The target was a nucleoside-diphosphate-sugar pyrophosphorylase from Nitrososphaerota.

Target sequence: MEAVILAGGRGTRLRPITDYVPKPLVPVNNRPILEWQIGHLVRHDITKVVVCAGYMSEQITGFLEAADGLGADVQVSIEDEPLGTGGALRNAAKMLSGESFYVLNGDVITDMDLARLDKAETVAAIPLRTRFGVMSLDGSKVDEFREKGELSGVFMNAGVYRLSRGALDDMPERGDMERTVLPRYAKQGRLNNVRFDGALWHSIDSFKDLEECARAVAK

Starting nanobody, numbered sequentially along the chain: QVQLQESGGGTVQPGGSLKLSCSAAPEPGYRIFAMGWFRQAPGQEREFVAGILRYKGITYYADSVKGRFTISRDNAMNAVYLQMNSVKAEDTAVYYCAALALRKLSGTVELTFYWGQGTQVTVSS

The predicted pose of the binder on its target:
Amino acid sequence: MEAVILAGGRGTRLRPITDYVPKPLVPVNNRPILEWQIGHLVRHDITKVVVCAGYMSEQITGFLEAADGLGADVQVSIEDEPLGTGGALRNAAKMLSGESFYVLNGDVITDMDLARLDKAETVAAIPLRTRFGVMSLDGSKVDEFREKGELSGVFMNAGVYRLSRGALDDMPERGDMERTVLPRYAKQGRLNNVRFDGALWHSIDSFKDLEECARAVAK
Amino acid sequence: QVQLQESGGGTVQPGGSLKLSCSAAPEPGYRIFAMGWFRQAPGQEREFVAGILRYKGITYYADSVKGRFTISRDNAMNAVYLQMNSVKAEDTAVYYCAALALRKLSGTVELTFYWGQGTQVTVSS
Repeated sequence: MEAVILAGGRGTRLRPITDYVPKPLVPVNNRPILEWQIGHLVRHDITKVVVCAGYMSEQITGFLEAADGLGADVQVSIEDEPLGTGGALRNAAKMLSGESFYVLNGDVITDMDLARLDKAETVAAIPLRTRFGVMSLDGSKVDEFREKGELSGVFMNAGVYRLSRGALDDMPERGDMERTVLPRYAKQGRLNNVRFDGALWHSIDSFKDLEECARAVAK
Repeated sequence: QVQLQESGGGTVQPGGSLKLSCSAAPEPGYRIFAMGWFRQAPGQEREFVAGILRYKGITYYADSVKGRFTISRDNAMNAVYLQMNSVKAEDTAVYYCAALALRKLSGTVELTFYWGQGTQVTVSS
């Protein structure tokens, strides 16, 4: 079984650290985001990994060499220009040999049980989280006021997928799959979900996200 | 742990040159992955200047210093140098050596930032 990590982002909200290292190498509790992700894949017996990289890709290559691949056979698919998530997958397709594989957003740290994604064209779903206060309204009155939380019955894309080779063939040369292929597959009834309630899940985009993730993975 | 020692700071005239040095002393089990320089002017946030990887000696520069500063290394000494040419008043800052050190542990790999104490560079006529 193979996996792809979509790690092409520049990480501008993590400056000045990302002026020095690419986002996949930013540490959470001294362990790079990429190390957390590959460790999770290896625990699921996923030992062939393609990392899609652009910004400072030589650092990623150098790190993987120094770390002996983190217990996996890791290849780097280098993007000479921004391709988007769909373009990155299409560009990486030649490095993949299986009929289906896992795909992870490069900024996600999670303990999700990947075995639950047991068929292709599946996206992991978690309850929607908001950074803002949540209110229930009754006419002109506020019925309930709650600071930050998860919204029951509304789900967000967790950035963890199982996709087929056929889906790779449908990816644009440039563009995000979230704006092209995935909406189309959903309209066609071809996109499945698996819900993960209570799983550890963090999308690292800011120093606040780093702090929250660091606390969560410590206990 | 990795100890970092900077040297070479001082006063230089606009358009002049100055060379900063930094040596790293990693404890056993730590391997230097990258070294580089950051700087901080009074009232400003610390900003990246230049970095160099142990891997193939790949270098990176902030846009504000490209073409004027050159980073280099001495692998035998775990040392890094910043050659500052054509300096400007805006280059006045405390310059901090930084290192990323890698340590392999059972089942995990750590990357940790280490910082030097800083060395003052002042550009004045």

All structures and binding outcomes described here were predicted by computation, and none was measured in an assay.

## Candidate 1: Phe33Tyr

When Phe33Tyr was introduced into the starting design, the first template, predicted binding declined sharply. In CDR1, Phe33 had rested against target Leu25, Gln59, Gly62 and Phe63. Tyrosine kept these partners and added a hydrogen bond to the Gln59 backbone, but binder Phe48 lost target Asp19, and binder Ala98 and Leu100 lost their contacts with target Tyr20. Fitting a hydroxyl into this largely nonpolar site may have shifted the binder, at a cost the new bond could not repay.

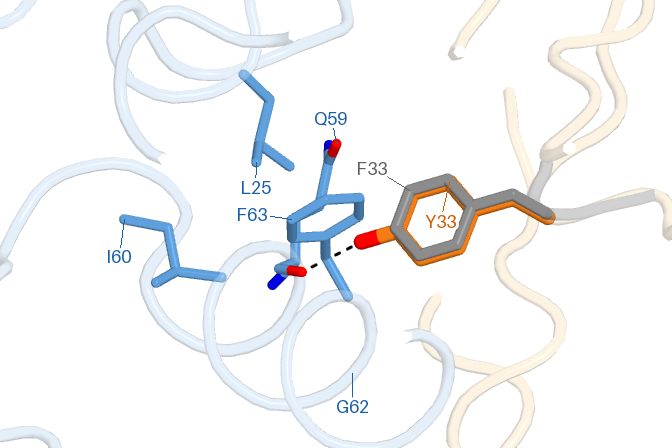
Phe33Tyr beside target Leu25, Gln59, Gly62 and Phe63, with the old side chain gray, the new one orange and target residues blue. Here and below, any dashes link polar atoms that lie close in one sampled model; the discussion ignores those that don't recur across predictions.

## Candidate 2: Tyr55Lys

Tyr55Lys was flagged as a possible affinity loss. The CDR2 tyrosine had lain along a target helix, covering Thr61, Gly62 and Glu65. Lysine only grazed Glu65 and formed no salt bridge, despite its complementary charge. A flexible chain was probably a poor replacement for a flat ring over the surface that a glycine leaves open.

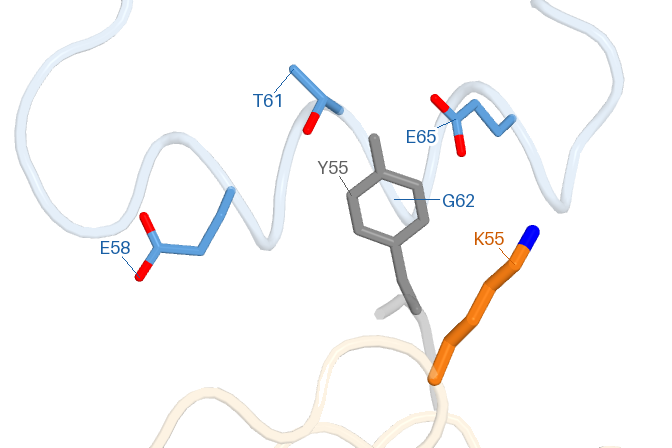
Tyr55Lys with target Glu58, Thr61, Gly62 and Glu65.

## Candidate 3: Ile58Thr

Carrying Ile58Thr, the binder was predicted to be severely impaired relative to the template. Ile58, in CDR2, had leaned on target Glu58, which the smaller, more polar threonine hardly reached. Binder Tyr55 also slipped off target Thr61 and Gly62, and binder Phe48 left target Asp19. The isoleucine may therefore have helped seat its loop as well as making a contact of its own.

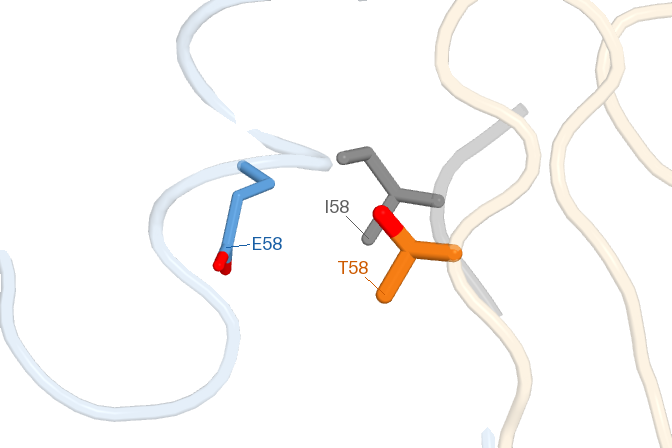
Ile58Thr next to target Glu58.

## Candidate 4: Val109Pro

Once Val109Pro was in the sequence, computed affinity was much lower. Val109, in CDR3, had nestled against target Phe63, Ala67 and Leu70 while its backbone hydrogen-bonded to target Glu35. Proline made no lasting contact with the target. It has no amide hydrogen to donate and restricts the backbone, so it plausibly removed the bond and bent the loop away from the hydrophobic patch.

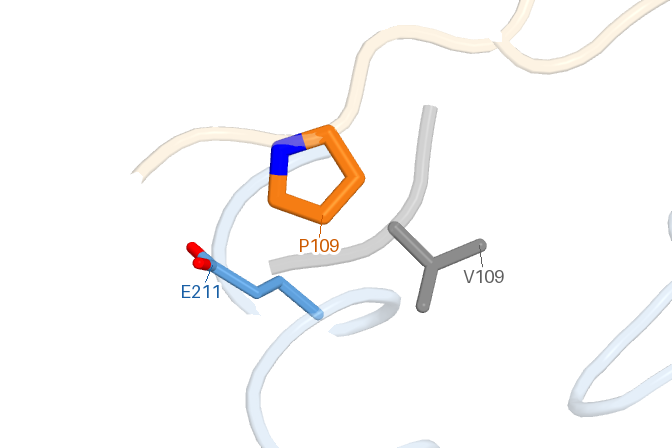
Val109Pro with target Glu211, the old binder superimposed on the new pose.

## Candidate 5: Tyr55Phe

Given Tyr55Phe, the binder was judged likely to bind the target worse. The ring still covered target Gly62 and Glu65 but no longer reached Thr61. Further away, binder Ala98 and Leu100 lost target Tyr20, and binder Phe113 lost target Ile17. Aromatic character alone was apparently insufficient, and the hydroxyl may have supplied useful reach or polarity, although no hydrogen bond had been seen for it.

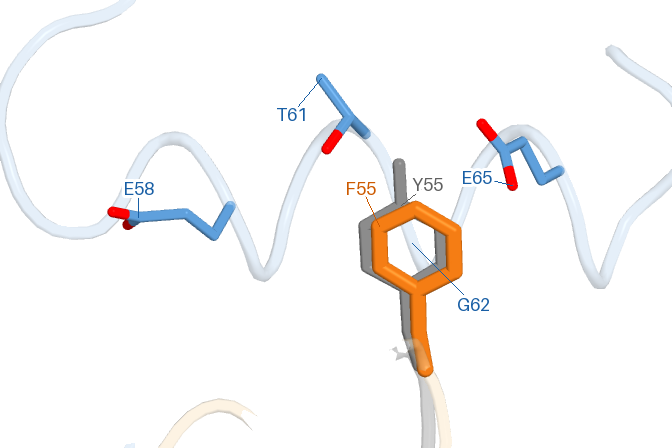
Tyr55Phe alongside target Glu58, Thr61, Gly62 and Glu65.

## Candidate 6: Tyr55Ser

When Tyr55Ser was introduced into the template, modelled binding declined. Serine retained a hydroxyl but held none of the tyrosine's contacts with target Thr61, Gly62 and Glu65, presumably because it was too short. Together with the lysine and phenylalanine results, this suggested that the position needed both the ring and its polar tip.

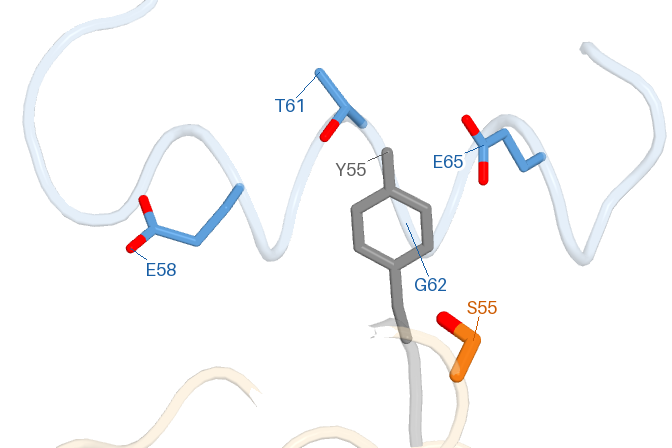
Tyr55Ser near target Glu58, Thr61, Gly62 and Glu65.

## Candidate 7: Leu53Ala

Leu53Ala was flagged as a possible affinity gain. At this CDR2 position, alanine touched target Gln59 just as leucine had, and the differences lay elsewhere. Binder Ala34 and Tyr60 now pressed against target Tyr20, and framework Phe38 reached target Pro16, while binder Ala98 and Leu100 gave up their contacts with Tyr20. Removing bulk may have let the binder settle more comfortably around that tyrosine. This candidate became the template.

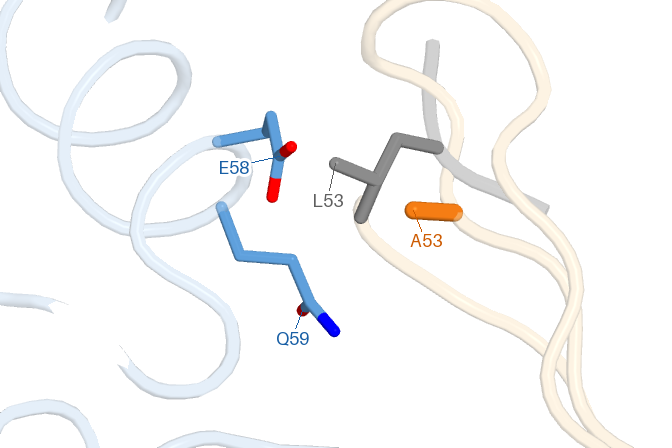
Leu53Ala beside target Glu58 and Gln59.

## Candidate 8: Leu111Tyr

Carrying Leu111Tyr, the binder was expected to bind less well than the new template. Leu111, in CDR3, had sat against target Pro32 and Phe63, with a main-chain hydrogen bond to target Asn30. Tyrosine preserved all of this and also reached target Leu25, but binder Val109 came away from target Phe63 and Ala67. The larger ring seemed to gain its contact by crowding a neighbor off their shared patch.

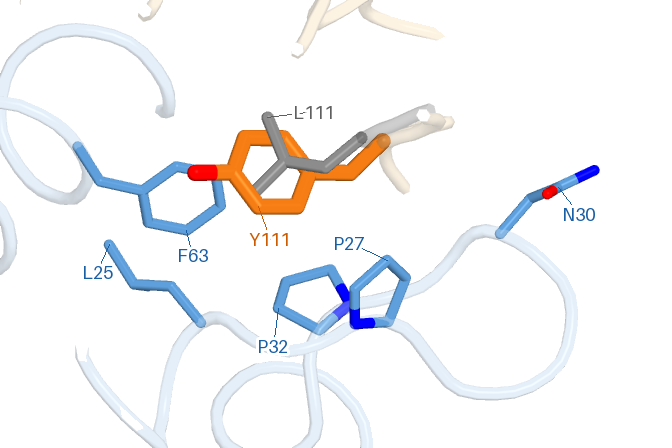
Leu111Tyr among target Leu25, Pro27, Asn30, Pro32 and Phe63.

## Candidate 9: Phe113Leu

With Phe113Leu in the sequence, predicted affinity was lower. In the template, this CDR3 phenylalanine had spanned target Ile17, Tyr20, Val21 and Pro27, whereas leucine only brushed Tyr20. Both side chains are hydrophobic, so the loss most likely reflected size and shape, with a broad ring needed to bridge these residues.

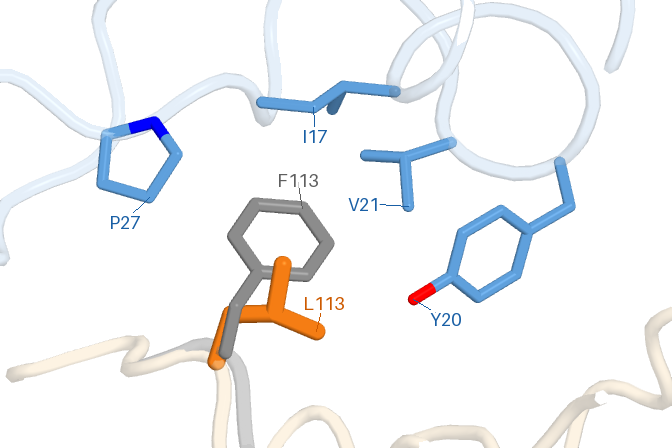
Phe113Leu with target Ile17, Tyr20, Val21 and Pro27.

## Candidate 10: Tyr55Ser with Ala53 present

Given Tyr55Ser, this time alongside Ala53, the binder was again predicted to bind worse. Tyr55 had been covering target Glu58, Thr61 and Gly62 in this template, and serine kept no stable contact. Binder Tyr60 also parted from target Tyr20. A substitution can behave differently after a nearby change, but trimming position 53 had apparently not made the tyrosine dispensable.

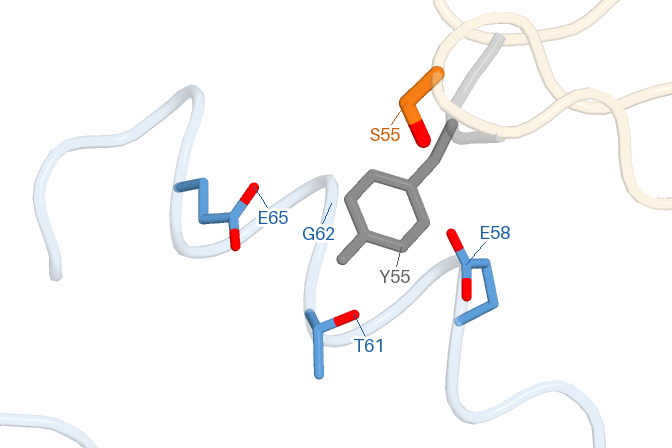
Tyr55Ser in the Ala53 template, with target Glu58, Thr61, Gly62 and Glu65.

## Candidate 11: Tyr60Glu

When Tyr60Glu was introduced, computed binding fell steeply. Tyr60, in CDR2, had contacted target Tyr20 and Met56 and hydrogen-bonded to target Gln59. Glutamate kept only Met56, while binder Tyr55 lost target Thr61 and binder Phe113 lost target Val21. New hydrogen bonds from the backbone of binder Ala34, Met35 and Gly36 to target Tyr20 did not rescue the design. Either the missing ring or the added charge could have been responsible.

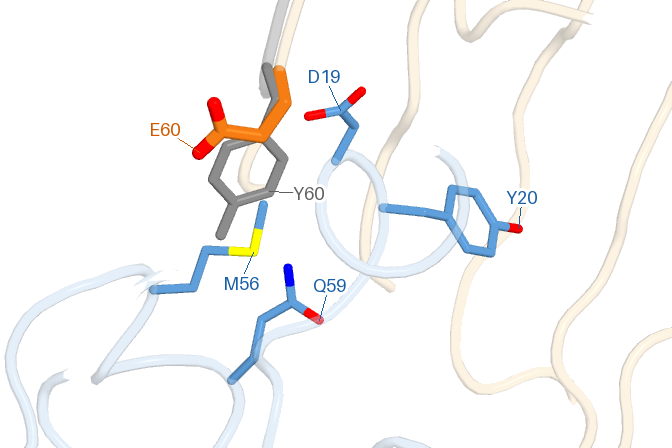
Tyr60Glu near target Asp19, Tyr20, Met56 and Gln59.

## Candidate 12: Tyr60Val

Tyr60Val was flagged as a possible large loss of affinity. Like glutamate, valine held only target Met56, and the same contacts of binder Tyr55 and Phe113 disappeared. Since a neutral, hydrophobic residue also fared badly, charge was unlikely to be the whole explanation for the previous result. The common factor was removal of the long aromatic side chain that had linked Met56 with its other partners.

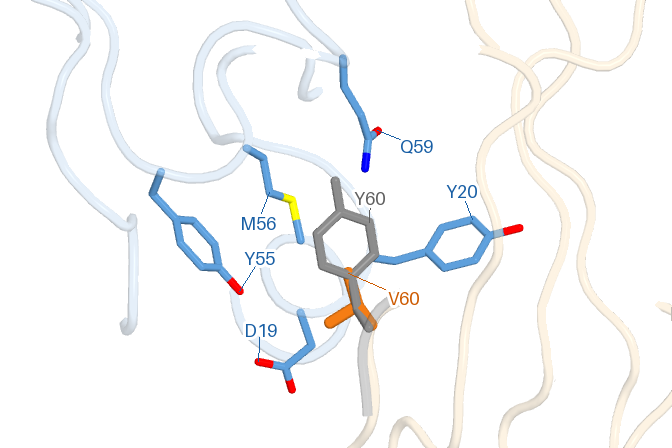
Tyr60Val with target Asp19, Tyr20, Tyr55, Met56 and Gln59.

## Candidate 13: Thr112Ile

Carrying Thr112Ile, the binder showed improved predicted binding. The CDR3 threonine had scarcely met target Asn30, and isoleucine packed against it, probably because it offered more nonpolar surface with the same branched shape. The backbones of binder Ala34 and Ala98 gained hydrogen bonds to target Tyr20. In exchange, binder Tyr60 lost its Tyr20 contact and Gln59 hydrogen bond, and binder Phe113 lost target Val21, so those contacts were evidently not indispensable. Ile112 joined Ala53 in the template.

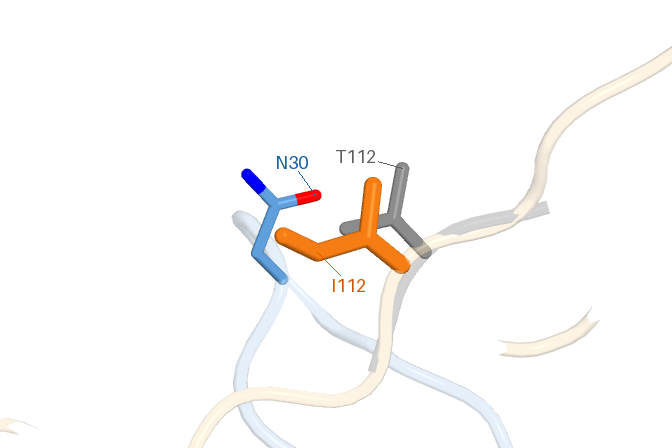
Thr112Ile against target Asn30.

## Candidate 14: Phe113Asp

Once Phe113Asp was in place, modelled affinity was lower. Phenylalanine had still been covering target Ile17, Tyr20 and Pro27, but aspartate found no consistent partner. The backbone bonds from binder Ala34 and Ala98 to Tyr20 vanished too, although binder Tyr60 regained its bond to target Gln59. A short, charged side chain is ill suited to a nonpolar surface, and, as with leucine, the absence of the ring was the likely cause.

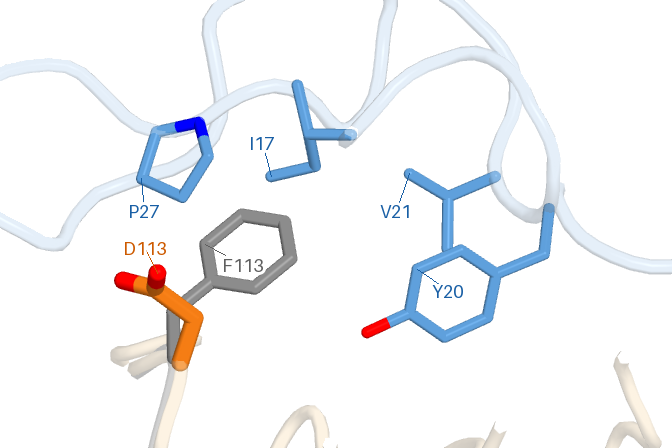
Phe113Asp near target Ile17, Tyr20, Val21 and Pro27.

## Candidate 15: Arg31Leu

Given Arg31Leu, the binder was expected to bind about as well as the template. Both arginine and leucine at this CDR1 position merely skimmed target Ala66. The site lay at the edge of the interface, which probably explained why so large a change in chemistry mattered so little. The template kept its arginine.

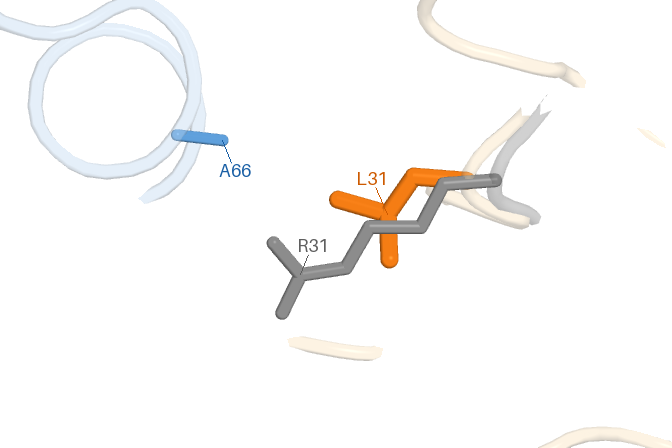
Arg31Leu beside target Ala66.

## Candidate 16: Ala34Asn

When Ala34Asn was introduced into the template, predicted binding improved. Ala34, in CDR1, had both touched target Tyr20 and hydrogen-bonded to it through the backbone. Asparagine retained these interactions and added a hydrogen bond to target Gln59, a natural partner for another amide. Binder Ala53 no longer touched Gln59, and binder Ala98 lost its bond to Tyr20. Linking the Tyr20 region to the Gln59 helix through a single residue plausibly outweighed those losses, and the substitution was kept.

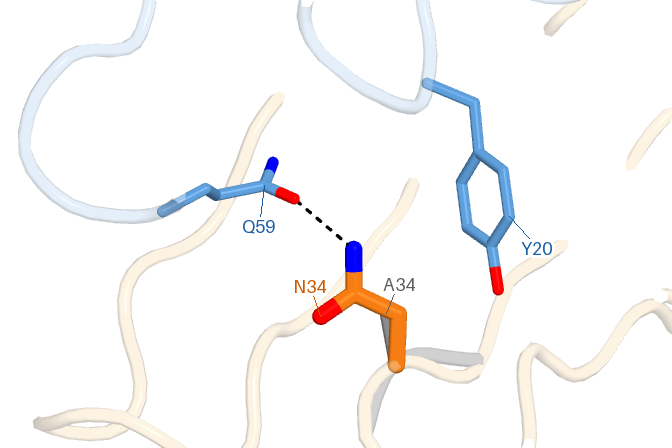
Ala34Asn with target Tyr20 and Gln59.

## The resulting design

The best design carried Ala34Asn + Leu53Ala + Thr112Ile. It was predicted to bind far better than the starting nanobody, and its interface was modelled with confidence.

Final sequence: QVQLQESGGGTVQPGGSLKLSCSAAPEPGYRIFNMGWFRQAPGQEREFVAGIARYKGITYYADSVKGRFTISRDNAMNAVYLQMNSVKAEDTAVYYCAALALRKLSGTVELIFYWGQGTQVTVSS

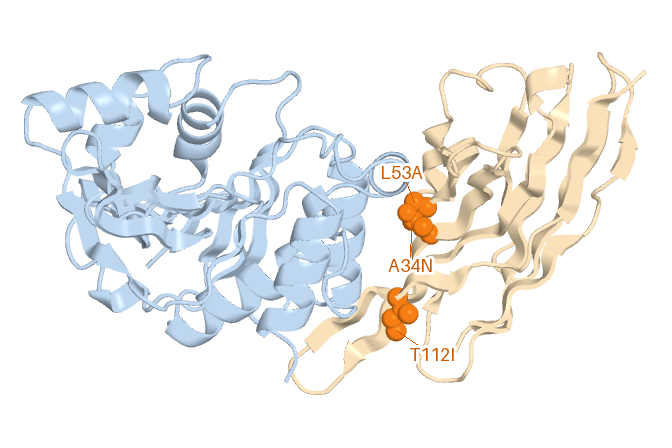
The whole final complex, with the target pale blue, the binder pale orange and the side chains that differ from the start as orange spheres.

## What the target wanted from a binder

The predictions favored a binder that enclosed target Tyr20. In the final model, framework Phe38 and Phe48 surrounded it together with binder Asn34, Leu100 and Phe113, and the backbones of Asn34, Met35 and Leu100 hydrogen-bonded to it. Position 113 did best with phenylalanine, which also covered target Ile17 and Pro27.

Along the target surface from Met56 to Glu65, the predictions favored tyrosine at binder positions 55 and 60 and isoleucine at 58. Near target Gln59, they preferred a small residue at 53 and a hydrogen-bonding amide at 34.

Around target Phe63, they favored well-fitted nonpolar side chains: binder Phe33, Leu111 and Val109, whose backbone also bonded to target Glu35. Isoleucine at 112 added packing on target Asn30. Binder Lys104 formed a salt bridge with target Asp68, though its value was not tested, while binder position 31 tolerated leucine without benefit.

The changes to avoid, by these predictions, were tyrosine at 33 or 111, proline at 109, threonine at 58, and smaller or charged replacements for the aromatic residues at 55, 60 and 113. A new hydrogen bond or contact was no guarantee of a predicted gain, and had to be weighed against what shifted elsewhere in the interface.